# Side-chain changes in a minibinder against a YlxQ family protein

The site on this YlxQ family RNA-binding protein from Bacillales poses a mixed chemical problem. Nonpolar side chains from strands and helices lie beside exposed backbone groups and the end of the chain, so a binder has to cover greasy surface without leaving polar atoms unpaired.

Target sequence: MKKQSNWESILGLAQRAGKIISGEELVVREIRRKKARLVLLAGDASENTKKKITDKAHYYKVPVVFVDNRASLGHAIGKEHRVTAAVLDEGFANKLIAILGQ

Starting binder, 65 residues: SEKEKFKKIYEAIKKEQGNTIEGRLMMIYAKQFIKYGNIEPLREAIRDFLKKNMPEAYEEYMKND

Folding the sequences together gives this model.
Amino acid sequence: MKKQSNWESILGLAQRAGKIISGEELVVREIRRKKARLVLLAGDASENTKKKITDKAHYYKVPVVFVDNRASLGHAIGKEHRVTAAVLDEGFANKLIAILGQ
Amino acid sequence: SEKEKFKKIYEAIKKEQGNTIEGRLMMIYAKQFIKYGNIEPLREAIRDFLKKNMPEAYEEYMKND
Repeated sequence: MKKQSNWESILGLAQRAGKIISGEELVVREIRRKKARLVLLAGDASENTKKKITDKAHYYKVPVVFVDNRASLGHAIGKEHRVTAAVLDEGFANKLIAILGQ
Repeated sequence: SEKEKFKKIYEAIKKEQGNTIEGRLMMIYAKQFIKYGNIEPLREAIRDFLKKNMPEAYEEYMKND
């Protein structure tokens, strides 16, 4: 069995708590609604997606963090592949930043 | 080079601000610059953070340009 990293475990808990949404359109919507507290982007997302998401998040002052790839991000939230997700809870967002900033 | 510049920025932030949430976010941004290259909003966020919180590091960041 694959060992799950600390950020994947935290994201999984946030997903089960109903604090994660995923998909480009939904992430942009929650950024614009000022509900997104952290945006995750897969490192293998297209340049178009990276630009769109980072520009929007920057405008609304939402942190953006890259994770390895779409398979890792999808797996952490119980999906196959996801290029982006938003964390809707400040507590989970701060925990993820603390862990990823080590 | 810019990669070397951002390695120095990462180390400076880790030393001075590595125990704050904002400092850890800027460390992430610096690592992402090194790994993925320039993403202008993240570079701007690092610059603004250094200017406000680490003026000596900010001056080094602006040097050689």

Every structure and outcome described here comes from computation, and no binding has been measured. The starting binder meets the target mainly through its second helix, with further contacts from the following loop and third helix. Each design changes binder residues in the running best and is compared with it.

## Design 1: Gln32 to His

Changing Gln32 to His has a positive predicted effect, and the design becomes the running best. In helix 2, glutamine lies against target Val65 and Phe66 and hydrogen-bonds to the Phe66 backbone. Histidine keeps the Phe66 packing but bonds to target Lys50 instead. Binder Ile39 also reaches Lys50, while binder Lys31 loses its bond to target Leu100. A compact, polar ring plausibly suits a spot with both aromatic and polar neighbors.

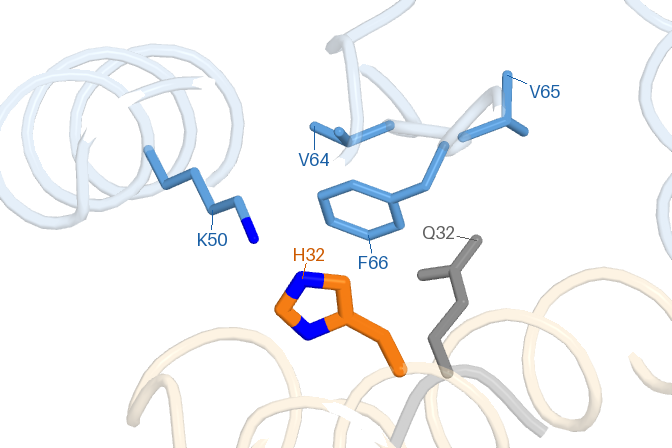
Gln32 to His near target Lys50, Val65 and Phe66, with the old side chain gray, the new one orange and target residues blue. Here and below, any dashes link polar atoms that lie close in one sampled model; the description keeps to bonds found in a majority of the models.

## Design 2: Lys31 to Phe

With Lys31 changed to Phe, the modelled interaction gets much weaker. This helix 2 lysine donates a hydrogen bond to the backbone of Gln102, the target's last residue. Phenylalanine has no donor and finds no lasting contact, and binder His32 and Ile39 both lose target Lys50. The chain end appears to favor a polar partner.

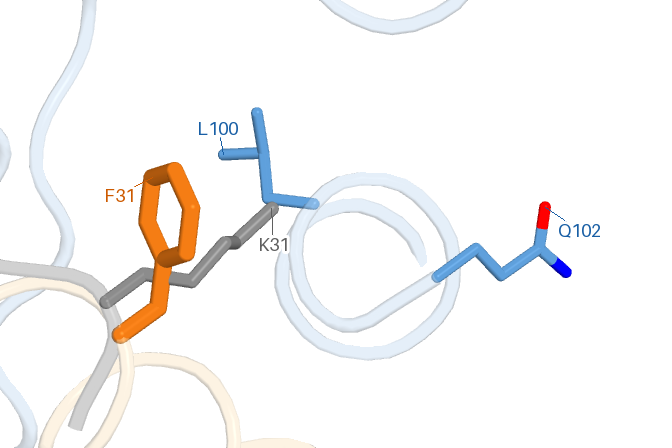
Lys31 to Phe, with target Leu100 and Gln102.

## Design 3: Arg24 to Gln

Arg24 to Gln is predicted to bind far worse. From helix 2, arginine lies along target Ala98 and Gly101 and bonds to the Ala98 backbone, whereas glutamine only touches Ala98. Binder His32 loses target Lys50, and new contacts from binder Lys31 and Pro41 do not compensate. Reach or positive charge may matter here, since carbonyls at the end of a helix attract cationic groups.

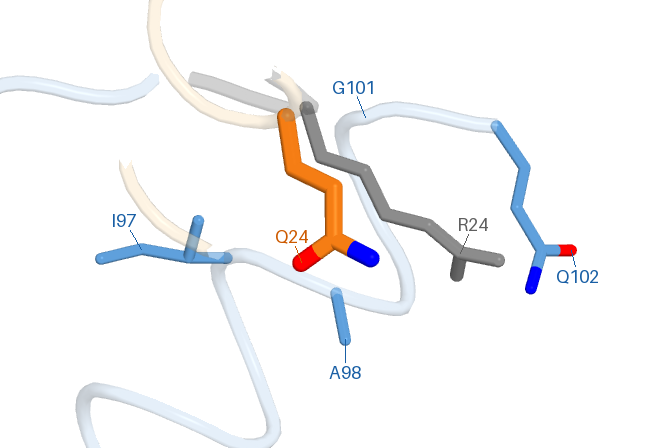
Arg24 to Gln, with target Ile97, Ala98, Gly101 and Gln102.

## Design 4: Lys31 to Glu

Lys31 to Glu has a strongly negative predicted effect. The complex is not modelled reliably, so the new contacts are unknown. Glutamate cannot replace lysine as a donor to the target Gln102 backbone, and its charge may be repelled by the terminal carboxylate.

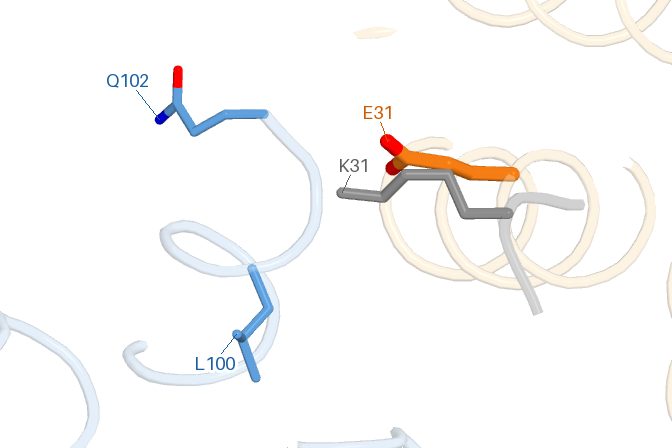
Lys31 to Glu, with target Leu100 and Gln102.

## Design 5: Pro41 to Leu and Leu42 to Met

Combining Pro41 to Leu with Leu42 to Met, both in helix 3, is inferior by the score. Position 41 keeps target His58 and trades Asp55 for Thr54, while methionine touches target Phe66 as leucine does. Binder His32 shifts its bond from target Lys50 to the Phe66 backbone, and binder Ile39 loses Lys50 and Thr54. With gains and losses mixed, the contacts single out neither change.

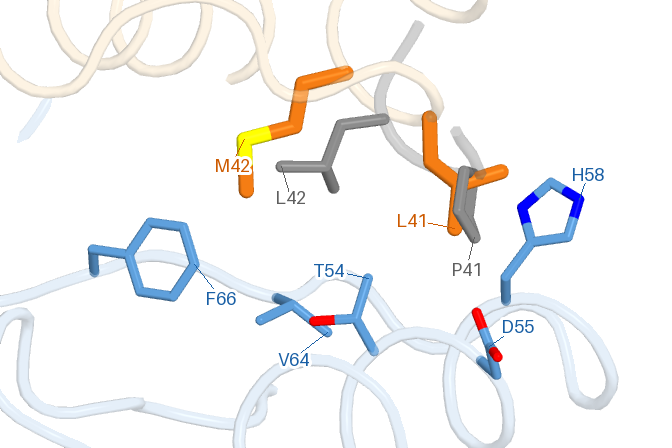
Pro41 to Leu and Leu42 to Met, with target Thr54, Asp55, His58 and Phe66.

## Design 6: Ile28 to Ala

Ile28 to Ala is predicted to bind much worse, and the binder's placement becomes uncertain. Isoleucine projects from the middle of helix 2 onto target Val65, Ile97, Leu100 and Gly101. A methyl group would cover little of this nonpolar patch, which may explain the loss in this sequence.

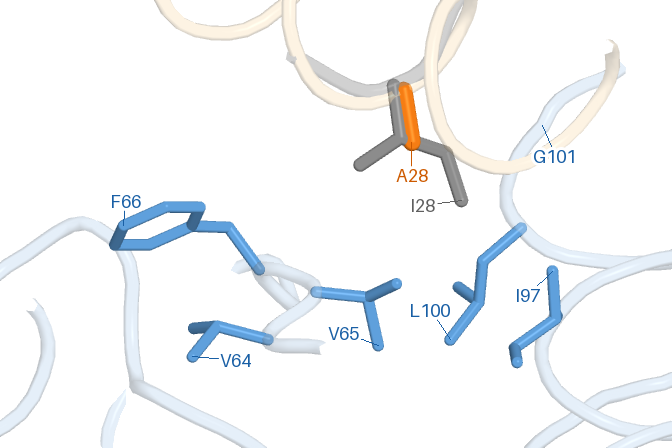
Ile28 to Ala, with target Val65, Ile97, Leu100 and Gly101.

## Design 7: Arg24 to Lys and Leu42 to Gln

Arg24 to Lys together with Leu42 to Gln is superior by the score, and both changes join His32 in the running best. Lysine retains the charge and the contact with target Ala98, but drops the backbone bond and the Gly101 contact. Gln42 exchanges packing against target Phe66 for a hydrogen bond to the Val64 backbone, a natural pairing for an amide at a strand edge.

Binder Lys31 regains target Leu100, and binder Ile39 loses Lys50 and Thr54. His32 leaves Lys50 for target Val65 and the Phe66 backbone, so its Lys50 bond appears dispensable. Neither change can be credited alone.

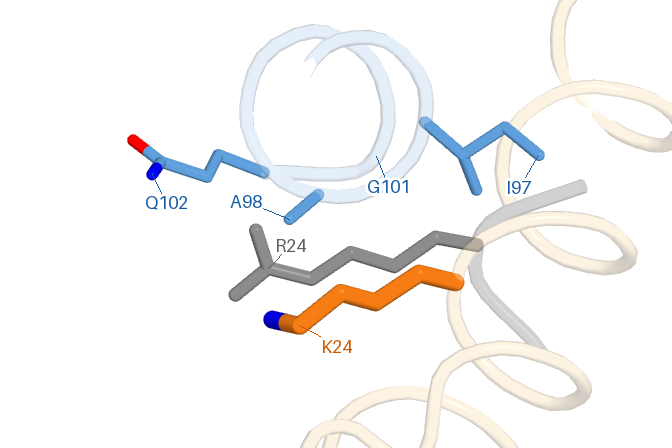
Arg24 to Lys, with target Ile97, Ala98, Gly101 and Gln102.

## Design 8: His32 to Tyr

The modelled interaction gets far weaker when His32 is changed to Tyr. Tyrosine stays against target Phe66 and bonds to Lys50, but gives up Val65 and the Phe66 backbone. Binder Gln42 loses its bond to target Val64, and binder Ile21 loses target Asn94. The larger ring may hold the binder away from the strand.

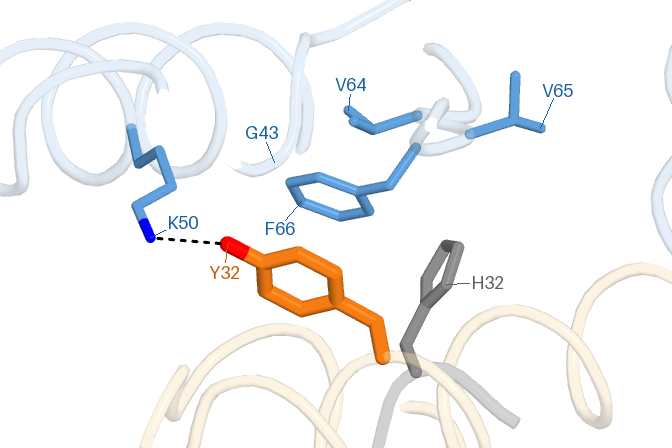
His32 to Tyr, with target Lys50, Val64, Val65 and Phe66.

## Design 9: Gln42 to Ser

Gln42 to Ser is far inferior by the score and yields no trustworthy model of the complex. Serine can form hydrogen bonds, but is probably too short to reach the target Val64 backbone as glutamine does.

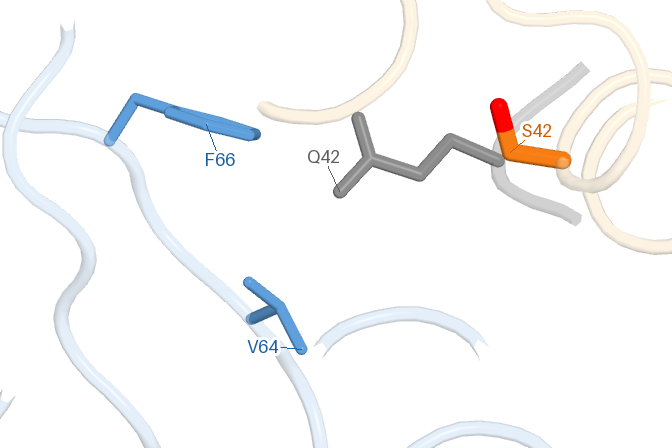
Gln42 to Ser, laid onto the earlier design's pose, with target Val64 and Phe66.

## Design 10: Ile28 to Ala and Glu44 to Arg

Ile28 to Ala with Glu44 to Arg has a roughly neutral predicted effect and is not retained. Alanine loses target Ile97 and only grazes Val65, Leu100 and Gly101. In helix 3, Glu44 brushes target His58, while arginine has no persistent partner.

Binder Leu25 now meets target Ile97, Met27 meets Gly101, and Tyr10 bonds to the Gly101 backbone. These neighbors may make up for the missing bulk. Both the background and position 44 differ from design 6, so the source of this tolerance is unresolved.

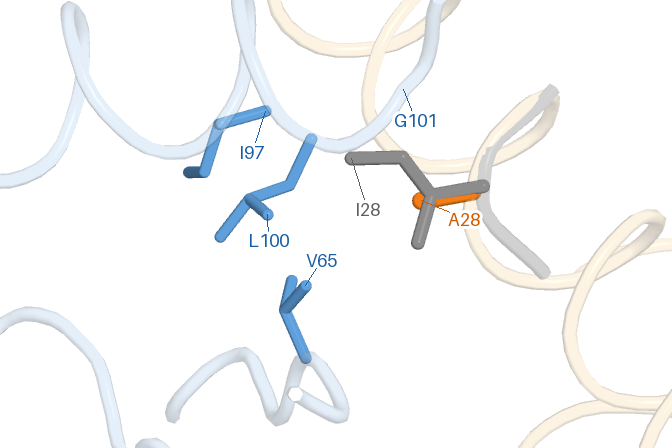
Ile28 to Ala, with target Val65, Ile97, Leu100 and Gly101.

## Design 11: Ile28 to Ser and His32 to Val

For Ile28 to Ser with His32 to Val, the predicted effect is strongly negative. Serine puts a small polar group by the nonpolar patch and only skims target Val65, Leu100 and Gly101. Valine touches target Phe66 but loses Val65 and has no side-chain donor for the backbone. Binder Gln42 also loses target Val64. Either change could be responsible.

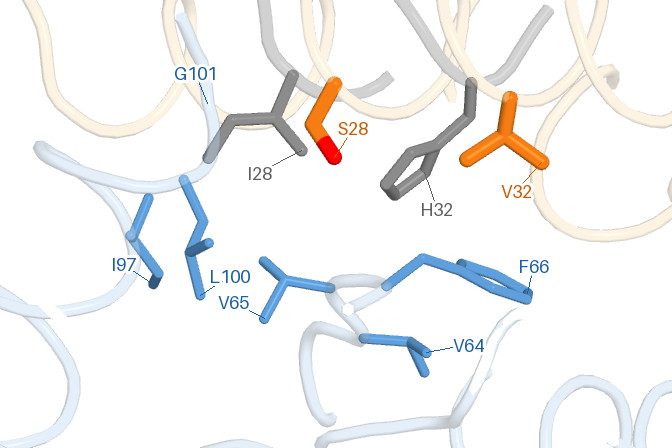
Ile28 to Ser and His32 to Val, with target Val65, Phe66, Ile97 and Leu100.

## Design 12: Tyr10 to Ile

Tyr10 to Ile leaves the modelled interaction about as strong, and the running best stands. Tyrosine bonds from helix 1 to the target Gln102 backbone, while isoleucine makes no regular contact. Binder Lys31 loses target Leu100, and binder Ile39 gains target Thr54. The tyrosine bond appears to contribute little.

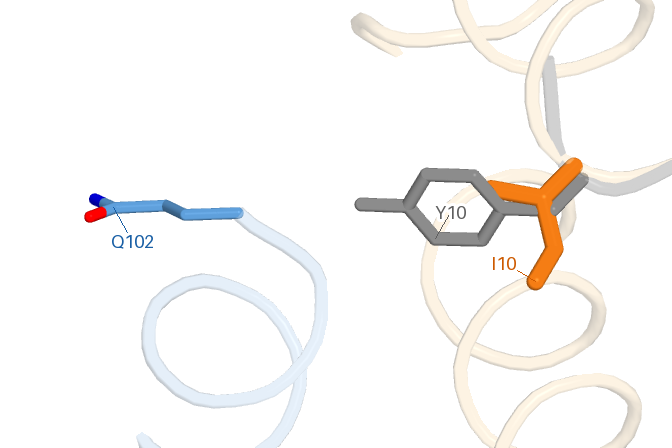
Tyr10 to Ile, with target Gln102.

## Design 13: Tyr36 to Phe and Gln42 to Ile

A binder carrying Tyr36 to Phe and Gln42 to Ile is predicted to bind far worse. Tyr36, in helix 2, rests on target Gly43 and Phe66, and Gln42 bonds to the Val64 backbone. Neither replacement holds a contact, and binder His32 loses target Val65 and its Phe66 backbone bond. Removing these polar groups may loosen the fit along the strand, though their separate costs are unknown.

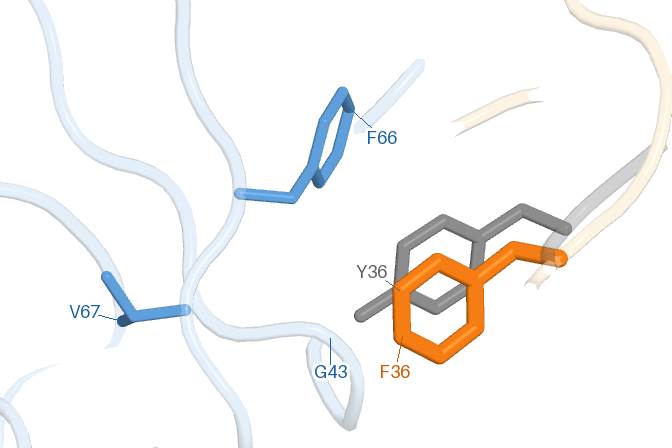
Tyr36 to Phe, with target Gly43, Phe66 and Val67.

## Design 14: Tyr10 to Asn and His32 to Phe

Tyr10 to Asn plus His32 to Phe is much inferior by the score, with no dependable binding arrangement. Asparagine may fall short of target Gln102, and phenylalanine cannot reproduce histidine's bond to the target Phe66 backbone. Designs 8 and 12 make position 32 the likelier cause, without isolating it.

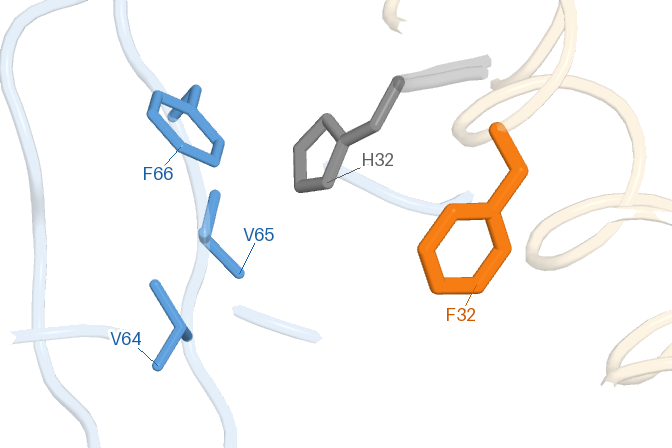
His32 to Phe, laid onto the earlier design's pose, with target Val64, Val65 and Phe66.

## Design 15: Ile21 to Leu

With Ile21 changed to Leu, the modelled interaction gets stronger, and this becomes the running best. At this point the helix 2 isoleucine touches only target Asn94, whereas leucine also reaches Ile97. Branching farther from the backbone probably lets the same nonpolar volume fit the target helix more closely.

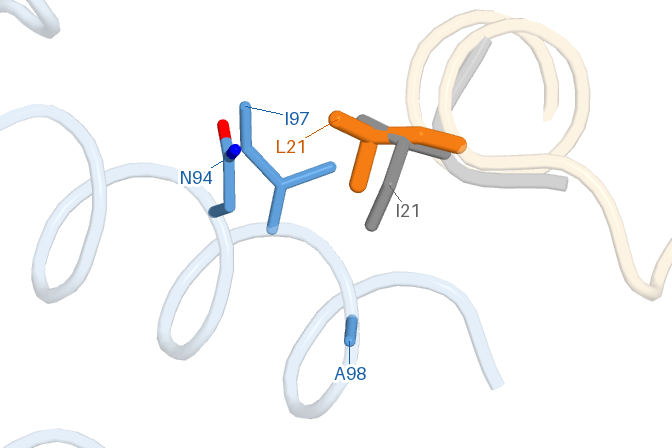
Ile21 to Leu, with target Asn94, Ile97 and Ala98.

## Design 16: Lys24 to Arg and Met27 to Arg

The predicted effect of Lys24 to Arg with Met27 to Arg is negative. Arg24 keeps the contacts that lysine now has with target Ala98 and Gly101 and adds a bond to the Ala98 backbone. Position 27, also in helix 2, trades packing against target Gln102 for a bond to the Gly101 backbone. The added bonds do not explain the decline, though crowded positive charges or the lost methionine packing might.

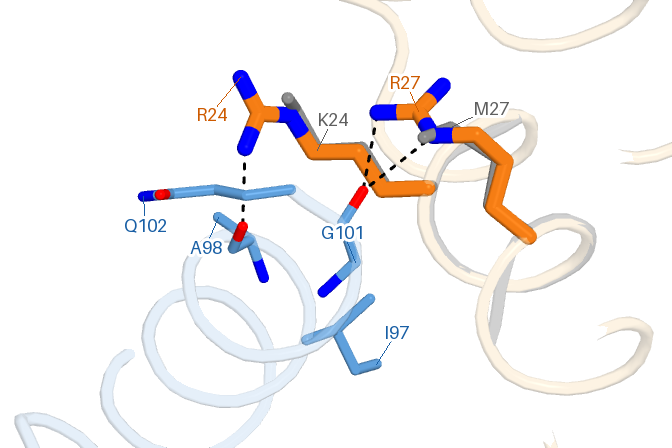
Lys24 to Arg and Met27 to Arg, with target Ala98, Gly101 and Gln102.

## Design 17: Glu60 to Lys

Glu60 to Lys is about level by the score and is not carried forward. Neither side chain engages the target from helix 4, which probably explains why reversing the charge matters so little.

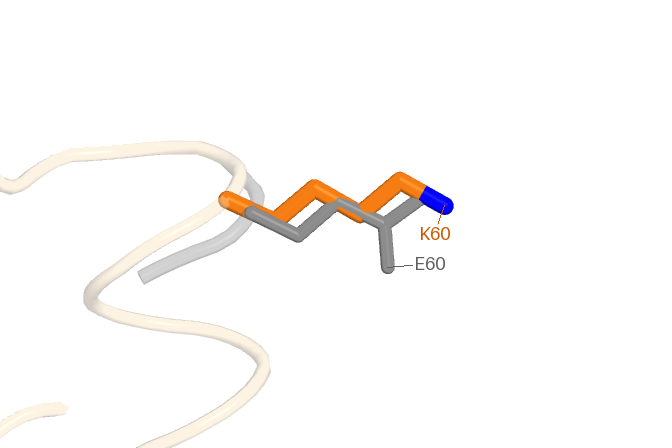
Glu60 to Lys, with no target residue close enough to be drawn.

## Design 18: Leu21 to Met and Tyr29 to Phe

Leu21 to Met with Tyr29 to Phe is predicted to bind much worse. Methionine preserves the contacts with target Asn94 and Ile97. Phenylalanine lacks the hydroxyl through which Tyr29, in helix 2, bonds to the target Val64 backbone, and only brushes that residue. Binder Lys24 loses target Gly101, while binder Pro41 gains target Thr54. The missing hydroxyl is a plausible cause, but methionine may contribute.

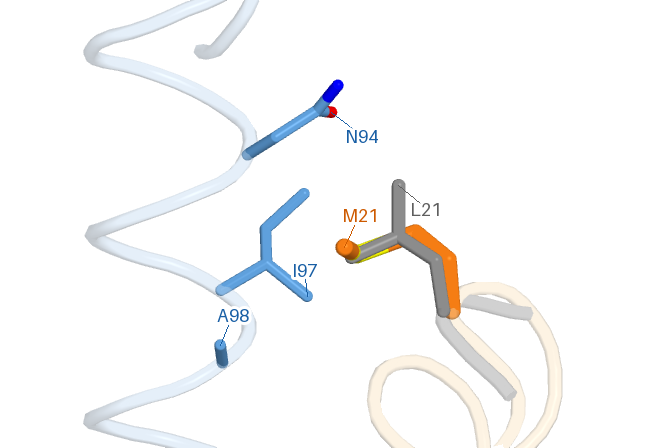
Leu21 to Met, with target Asn94, Ile97 and Ala98.

## Design 19: Tyr29 to Phe and Lys31 to Arg

Pairing Tyr29 to Phe with Lys31 to Arg makes the modelled interaction weaker. Phenylalanine again loses the bond to target Val64. Arginine keeps the positive charge but gives up lysine's bond to the target Leu100 backbone and only grazes Gln102. Both losses may count, and the pair does not separate them.

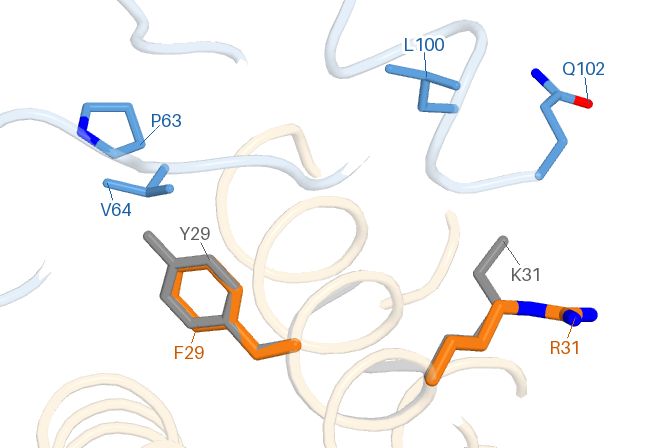
Lys31 to Arg and Tyr29 to Phe, with target Pro63, Val64, Leu100 and Gln102.

## The resulting binder

Design 15 is the overall best. It carries Ile21 to Leu, Arg24 to Lys, Gln32 to His and Leu42 to Gln, has a confidently modelled interface, and is predicted to bind far better than the starting binder.

Final sequence: SEKEKFKKIYEAIKKEQGNTLEGKLMMIYAKHFIKYGNIEPQREAIRDFLKKNMPEAYEEYMKND

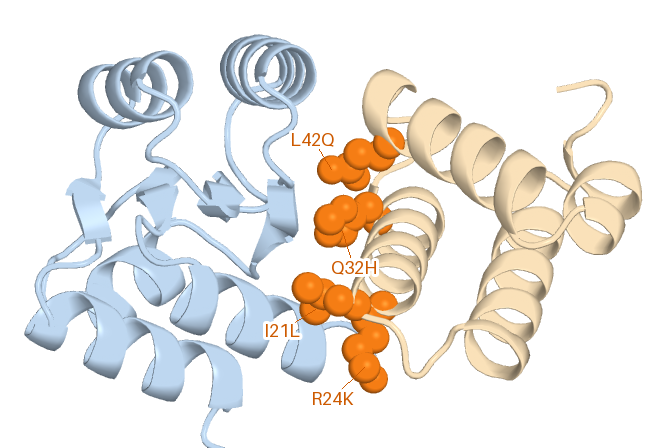
The whole final complex, with the target pale blue, the binder pale orange and side chains that differ from the start as orange spheres.

## What the target wants from a binder

The predictions favor nonpolar packing flanked by side chains that hydrogen-bond to the target backbone. Binder Leu21 and Ile28 cover the surface around target Ile97. Shrinking position 28 is risky, although one design tolerates it.

Along the target strand, the favored residues are Tyr29 and Gln42, bonding to Val64, and the compact His32, bonding to Phe66. Binder Tyr36 and Ile39 also cover Phe66. Designs with a larger or nonpolar residue at 32, or a short or branched one at 42, fare much worse. The case for the hydroxyls of Tyr29 and Tyr36 rests only on paired changes.

Near the target's chain end, the predictions favor long, positively charged side chains, with lysine at binder positions 24 and 31. Glutamine at 24 and phenylalanine or glutamate at 31 are disfavored, and a pair of arginines at 24 and 27 scores lower despite its added hydrogen bonds. Positions 10 and 60 each tolerate a substitution and appear to matter less.